User: A phenylalanine on one of the target's helices meets three residues of the starting nanobody at once. The target is a DUF7674 domain-containing protein from Dyadobacter, possibly just one domain of it.

Target: MITQFQIIGLLKHELPKMNGKAYFSEIPRAFSSIHASIYCLSDFTRKNLESKHFKTARKCFALAEKIYLDGDIMVQLLIERVFIDSLILEKTIKGKNHLETLIPPVLQKIYLTHQEQISPSHT

Starting nanobody: QVQLQESGGGLVQPGGSLRLSCAASGSDLRLYIAGWYRQAPGKQREPVAISFSPDITQYAEPVKGRFTISRDNAQNKVYLQMNSLKPEDTAVYYCWLFRPARGTSSWGQGTQVTVSS

Backbone model:
């Protein structure tokens, strides 16, 4: 089972170019949390999708899936409510929808469910 | 761009309660990390409570157990329930929204909270 301390180390090791400089410039370090790391992962994923850096985006999705499958209940909530919902709310994909081909099956199920809850008129 | 309108400040005696409200417009509150900061006279602005999501919050040590930050995403509002108020809680309180995706913060104009007998 992945703990919150293992997630921070894992992300720094696997995604060294992901940074939270803008995040930490606005939020004091005493208020830093695992939520910040998951939010930054979602933001980094979205930015790589927008820049068509699909290899990096696929790695981000694989890490998010690993964290979800191996995480405790709080970690799973973070992936569902922070990682996935940020992708939906930020509307990261324009034109052709590459998101559906890159989201792993477990996360895709969550994405489609939450998309209906947030924007039920989508077809 | 998000716009913030604060309310609920005022004068209260020690041990009293106030509820601060912040109405956000122009964007979806779910995109934001939300918080309340305060600035006492002659002091630097400091964080009081931060809501990373509806279920994930952090508090400054002096206010733990007394203050509660909450959200109403349907009404696009952020709240700060302040109980057991002390004279040292006297400050201008600011609503704050931060969108890490854009690296931008938005601030309210502030509301005065005064705790004195």
């Amino acid at each position: 089972m992945i703990t919150q301390f293992q997630i921070i180390g894992l992300l720094k090791h696997e995604l060294p170019k992901m940074n939270g400089k803008a995040y930490f410039s606005e939020i004091p370090r005493a208020f830093s949390s695992i939520h910040a790391s998951i939010y930054c992962l979602s933001d980094f994923t979205r930015k790589n999708l927008e820049s068509k850096h699909f290899k990096t985006a696929r790695k981000c999705f694989a890490l998010a899936e690993k964290i979800y499958l191996d995480g405790d209940i709080m970690v799973q909530l973070l992936i569902e409510r922070v990682f996935i919902d940020s992708l939906i709310l930020e509307k990261t994909i324009k034109g052709k929808n590459h998101l559906e081909t890159l989201i792993p099956p477990v996360l895709q199920k969550i994405y489609l469910t939450h998309q209906e809850q947030i924007s039920p008129s989508h077809t | 761009q998000v716009q913030l309108q604060e309310s609920g400040g005022g004068l209260v005696q020690p041990g009293g309660s106030l509820r601060l409200s912040c109405a956000a417009s122009g964007s979806d509150l779910r995109l934001y990390i939300a918080g309340w900061y305060r600035q006492a006279p002659g002091k630097q602005r400091e964080p009081v409570a931060i809501s990373f999501s509806p279920d994930i919050t952090q508090y400054a040590e002096p206010v733990k157990g007394r203050f509660t930050i909450s959200r109403d995403n349907a009404q696009n509002k952020v709240y700060l329930q302040m109980n057991s108020l002390k004279p040292e809680d006297t400050a201008v309180y600011y609503c704050w929204l931060f969108r890490p995706a854009r690296g931008t913060s938005s601030w309210g104009q502030g509301t005065q909270v005064t705790v004195s007998s």

How does the binder sit around that ring?

Advisor: All structures and binding outcomes here are computer predictions based on a model's interface score, not measurements. Numbering runs sequentially along each chain, not by an antibody scheme. The ring is target F31, touched by binder P47, I50 and Q58. Elsewhere, CDR1 and CDR3 share target Y23, I27 and E90, while CDR2 reaches H35 and L78.

User: The first step changes CDR2: I to Y at position 50 and D to E at 55. I50 rests on target F31, and D55 grazes L77. What happens?

Advisor: The pair scores above the start and becomes the best design so far. Y50 covers target I27 as well as F31, while E55 lies against L77 and forms a salt bridge with R81. A broader ring and a longer acid could each help by reaching further.

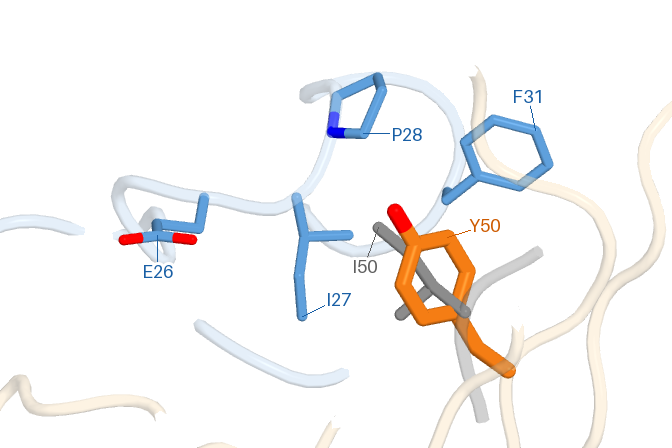
I to Y at 50 near target I27 and F31, with the old side chain gray, the new one orange and target residues blue. In every panel, a dashed line is a polar contact in that particular model; the text follows the consensus of the predictions, so the two can differ.

User: What about F to Y at position 98 in CDR3? In this design, F98 has no stable contact with the target.

Advisor: It scores about level and is not kept. Y98 touches target F24, but its hydroxyl finds no hydrogen-bond partner on the target.

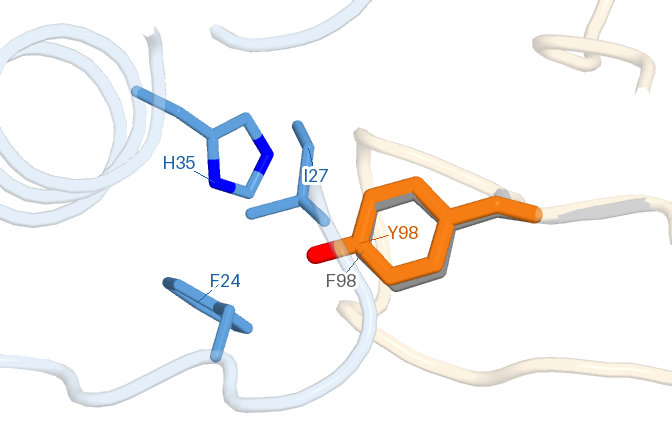
F to Y at 98 near target F24 and I27, with the old binder overlaid on the new pose.

User: Suppose CDR3 takes F to S at 98, R to N at 99 and A to M at 101. F98 still lacks a stable contact, R99 pairs with target E90, and A101 touches E90 while its backbone hydrogen-bonds to Y39.

Advisor: That is a large predicted loss, and it is dropped. No reliable pose emerges. Removing the charge opposite target E90 is a plausible cause, but the changes cannot be separated.

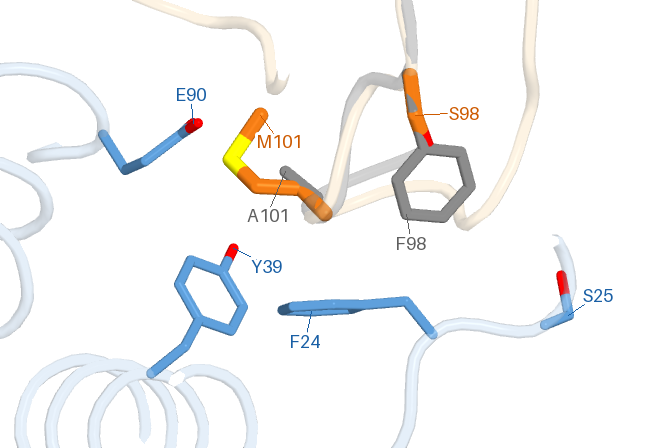
A to M at 101 and F to S at 98, overlaid on the earlier pose near target F24, Y39 and E90.

User: And F to R at 52 in CDR2, with F to W at 98? F52 lies against target S32 and H35, while F98 has no regular partner.

Advisor: This scores far below the best design so far, which stands. The binder's placement becomes uncertain. Arginine may put a charge where a ring fits, or tryptophan may crowd CDR3.

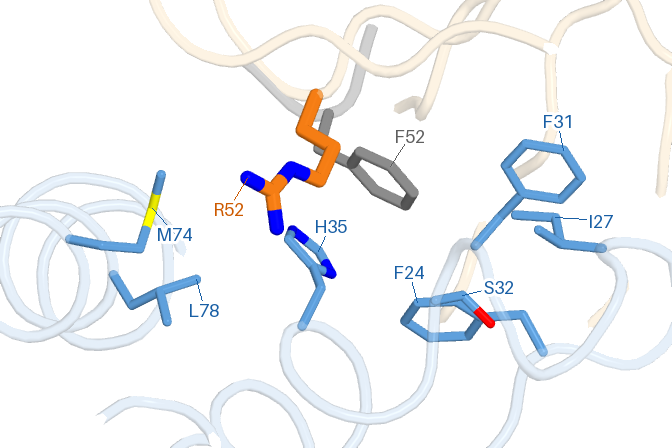
F to R at 52, overlaid on the earlier pose near target F31, S32 and H35.

User: In CDR2, take S to I at 53, I to L at 56 and Q to A at 58. S53 brushes target R81, I56 touches L77 and L78, and Q58 sits on F31.

Advisor: The design is predicted to bind far better, and all three changes carry forward. I53 presses on target L78 and R81, L56 on M74 and L78, and A58 stays on F31. Exchanging polar groups for hydrocarbon probably suits this greasy surface, though no one change can take the credit.

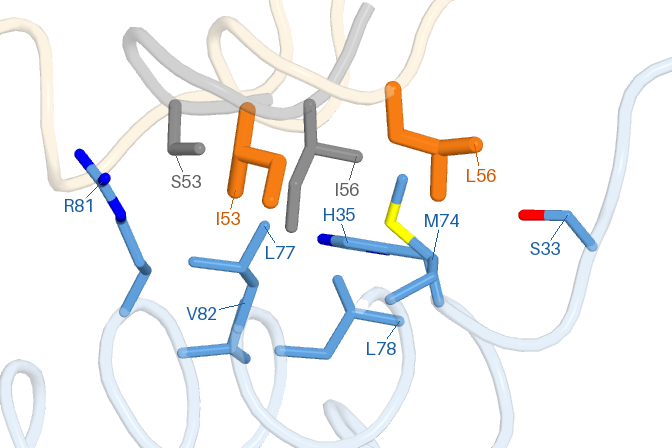
I to L at 56 and S to I at 53 near target M74, L78 and R81.

User: How about R to Y at 30 in CDR1, with Y to S at 50? R30 contacts target L89, and Y50 covers P28 and F31.

Advisor: The pair is far inferior by the score and is discarded. The binder adopts another pose, with Y30 skimming target R81, Q117 and I118, and S50 only grazing P28. Serine probably leaves a gap over F31, though the change at 30 may also cost.

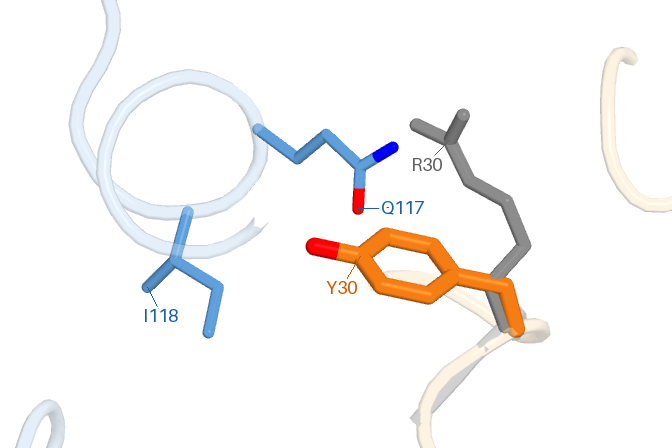
R to Y at 30 near target Q117 and I118, with the old binder overlaid on the new pose.

User: Consider F to L at 52, I to Y at 53 and S to Y at 105 in CDR3. F52 touches target I27 and H35, I53 meets L78 and R81, and S105 brushes E26.

Advisor: The predicted loss is large, so none is kept. Without a dependable pose, I can only suggest that leucine poorly replaces the flat ring or that a new tyrosine is too bulky.

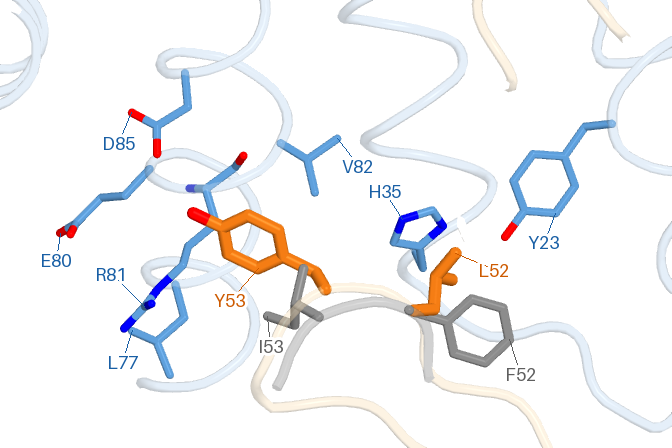
I to Y at 53 and F to L at 52, overlaid on the earlier pose near target H35, L77 and R81.

User: What does F to Y at 98 do in the current design, where F98 lies against target Y23, E26 and I27?

Advisor: Here it brings a predicted gain and is kept. Y98 stays against target E26 and I27 and hydrogen-bonds to S25 and the backbone of A22. The CDR2 changes seem to have settled the ring where its hydroxyl has partners, so the same change has a different value in a different background.

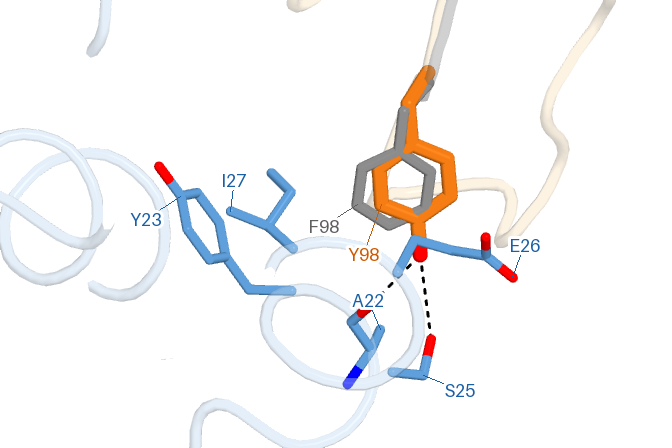
F to Y at 98 near target A22, S25, E26 and I27.

User: And A to S at 101, whose backbone hydrogen-bonds to target Y39?

Advisor: The score is essentially unchanged, and alanine stays. S101 keeps that bond and adds one to target E90, which perhaps only repays the cost of taking both groups away from water.

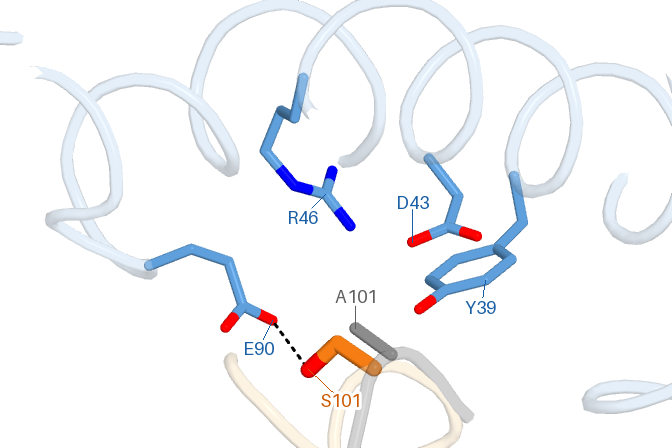
A to S at 101 near target Y39 and E90.

User: What about F to P at 52 alone? F52 rests on target H35.

Advisor: It is predicted to bind much worse and is set aside. P52 touches target F31 and H35, but binder I33 loses Y23, P47 loses F31 and I53 loses L78. Despite some new contacts, the small, rigid proline seems unable to support the packing around it as phenylalanine does.

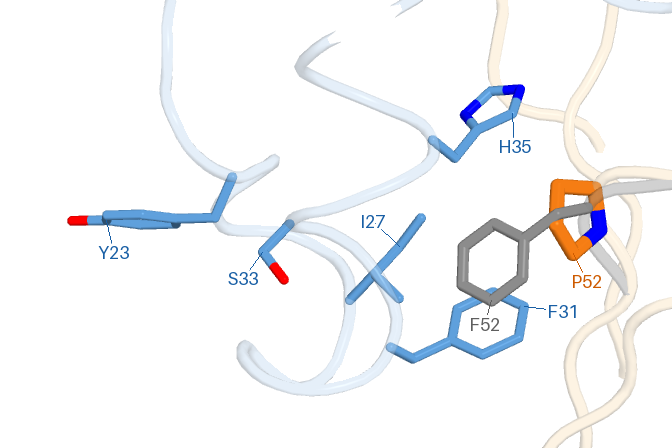
F to P at 52 near target F31 and H35.

User: Take I to T at 33 in CDR1, with A to L at 101. I33 nestles among target Y23, I27 and H35, and A101 has its backbone bond to Y39.

Advisor: This scores far below the best design so far and is dropped. T33 only skims target I27 and H35. L101 reaches D43, R46 and E90, but the bond to Y39 goes, as do both hydrogen bonds of binder Y98. Threonine may underfill its niche, and leucine may push CDR3 out of place.

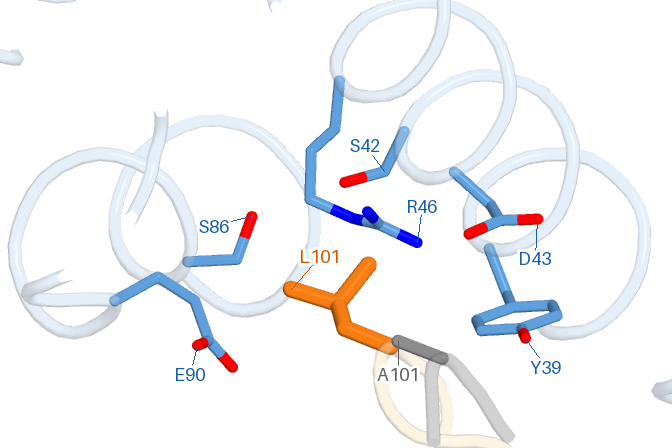
A to L at 101 near target Y39, D43, R46 and E90.

User: How does R to L at 30 fare? R30 now only brushes target L89 and I118.

Advisor: The result is a large predicted loss, so arginine remains. L30 sits against target L89, and binder Y98 loses its bond to S25. These contacts do not explain so large a drop.

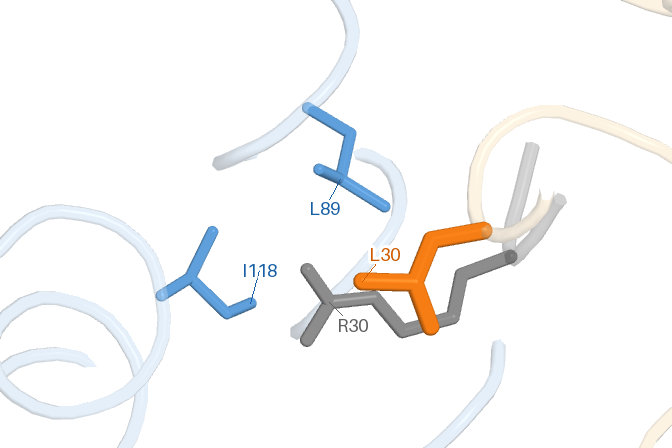
R to L at 30 near target L89 and I118.

User: And F to N at 52 with Y to E at 98? F52 contacts target H35, while Y98 bonds to A22 and S25 and lies on E26 and I27.

Advisor: The variant is far inferior by the score and is not kept. It has no trustworthy pose. Two packing rings disappear, and the new acid may be repelled by target E26.

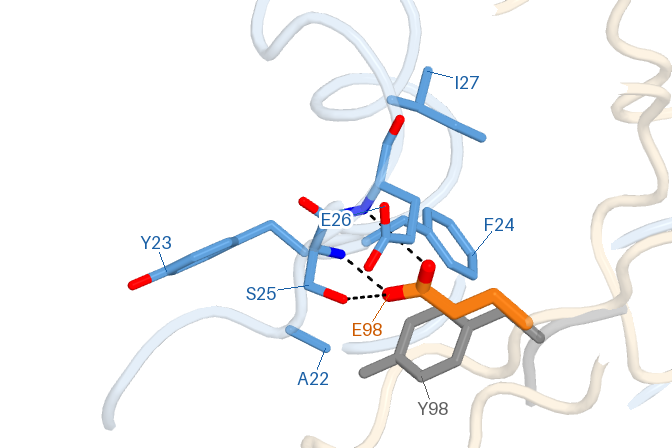
Y to E at 98 near target A22, S25, E26 and I27.

User: Suppose F goes to G at 52 and R to S at 99, where the old residues meet target H35 and E90 respectively.

Advisor: Binding is predicted to be far worse, and both are dropped. The model cannot place the binder with confidence. Losing the ring, the salt bridge or both could account for it.

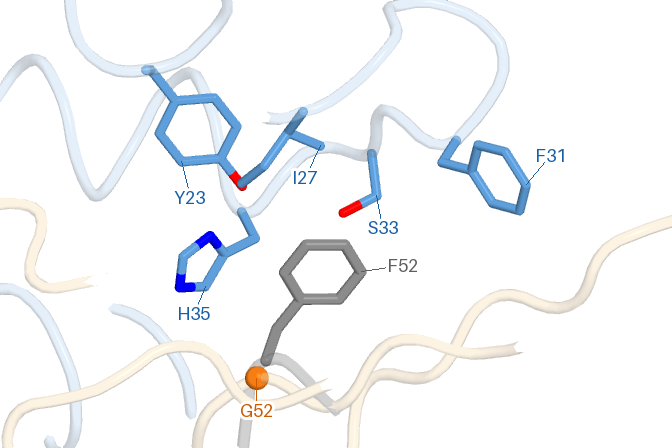
F to G at 52, overlaid on the earlier pose near target I27, F31 and H35.

User: What about S to R at 105? S105 makes glancing contact with target E26.

Advisor: It scores about the same, and serine stays. R105 forms a salt bridge with target E26, while binder Y98 loses its bond to S25. The two may cancel, or the new charge pair may be worth little in competition with water.

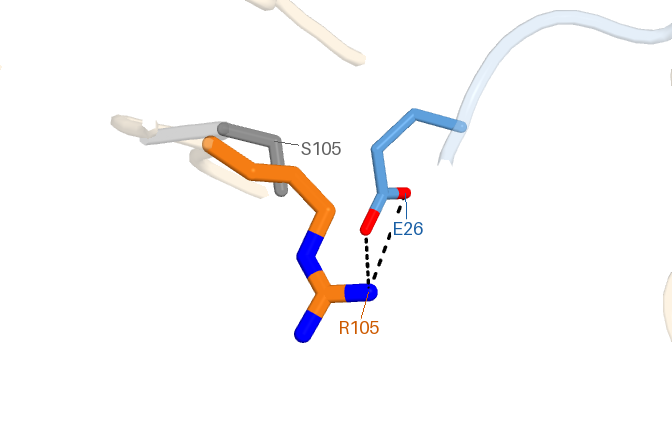
S to R at 105 near target E26.

User: Consider R to H at 30 and I to L at 53. R30 grazes target L89 and I118, and I53 rests on L78.

Advisor: Together they give a large predicted loss and are discarded. The pose shifts: H30 hydrogen-bonds to target Q117 and, through backbone, to R81, while L53 meets I73 and L77. These contacts apparently fail to make up for the old arrangement, and either change could have disturbed it.

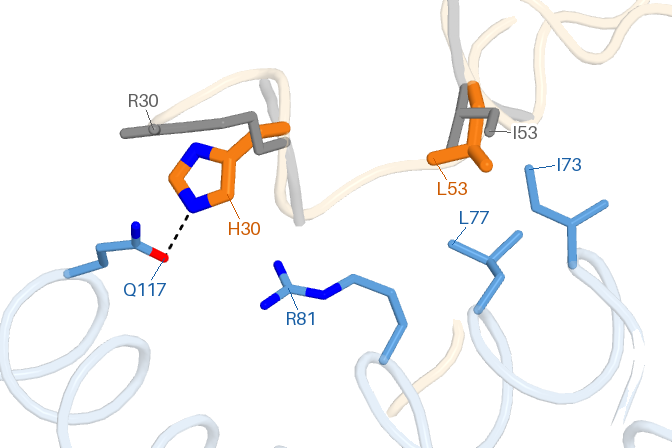
I to L at 53 and R to H at 30 near target L77, R81 and Q117, with the old binder overlaid on the new pose.

User: How about Y to S at 59 in CDR2 and G to P at 103 in CDR3? Y59 brushes target F31, and G103 has no lasting contact.

Advisor: The pair is superior by the score and carries forward. S59 still only brushes target F31, P103 settles against A22, and binder R30 now rests on I118. Proline may stiffen the loop while adding contact, but its share is not isolated.

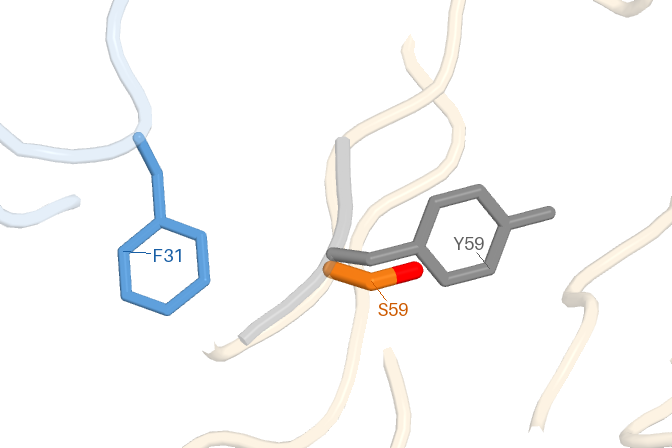
Y to S at 59 near target F31.

User: And L to V at 56 with A to E at 58? L56 spans target M74 and L78, and A58 sits on F31.

Advisor: This scores far below the best design so far and is dropped. V56 keeps only target M74, and E58 hardly reaches F31. Binder A60 loses F31, and the hydrogen bonds to A22 and Y39 vanish. Valine is probably too short, and a charge likely suits the aromatic surface poorly.

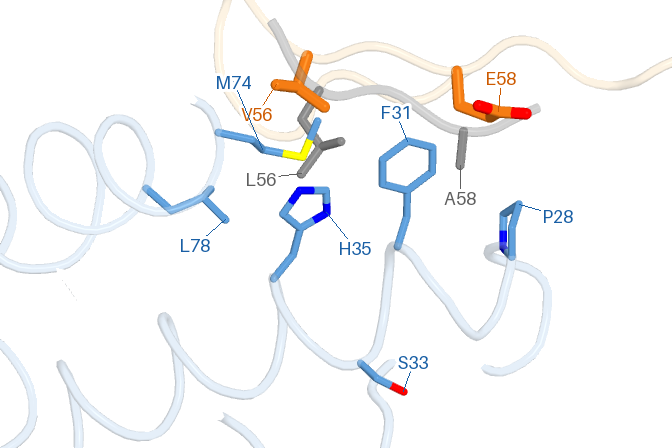
L to V at 56 and A to E at 58 near target F31, M74 and L78.

User: Which design is best overall?

Advisor: The one carrying Y50, I53, E55, L56, A58, S59, Y98 and P103. It is predicted to bind far better than the start, with a confidently modelled interface.

Final nanobody: QVQLQESGGGLVQPGGSLRLSCAASGSDLRLYIAGWYRQAPGKQREPVAYSFIPELTASAEPVKGRFTISRDNAQNKVYLQMNSLKPEDTAVYYCWLYRPARPTSSWGQGTQVTVSS

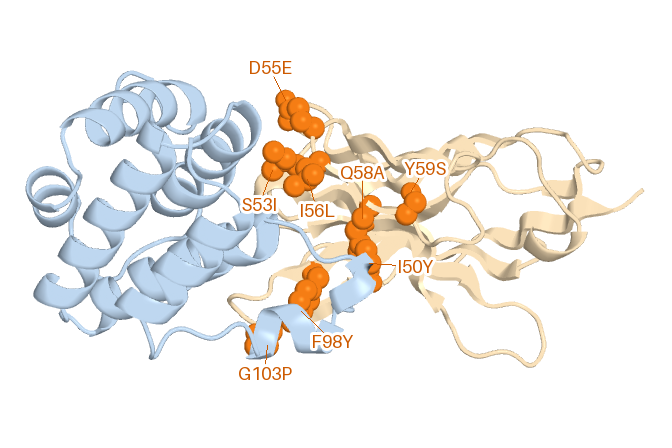
The final complex, with the target pale blue, the binder pale orange and side chains that differ from the start as orange spheres.

User: What does this target want from a binder?

Advisor: The predictions favor close, mostly nonpolar packing over target I27, F31 and H35, supplied by binder I33, the rings of Y50 and F52, and a small A58. Beside these, aliphatic I53 and L56 cover target L78, with L56 also reaching M74. Favored designs pair binder E55 with target R81, and binder R99 and R102 with target E90. In CDR3, they have a tyrosine at 98 bonding to the backbone of target A22, a small residue at 101 whose backbone reaches Y39, and proline at 103. Many of these preferences come from combined changes, so their individual weights are uncertain.

The predictions argue against replacing binder F52 or R30, since every variant doing so scores far lower, including a single change at each. More tentatively, they disfavor shrinking 33, 50 or 56, putting a charge at 58 or 98, adding bulk at 101, and removing the charge at 99. Extra polar contacts from 101 or 105 bring no predicted gain.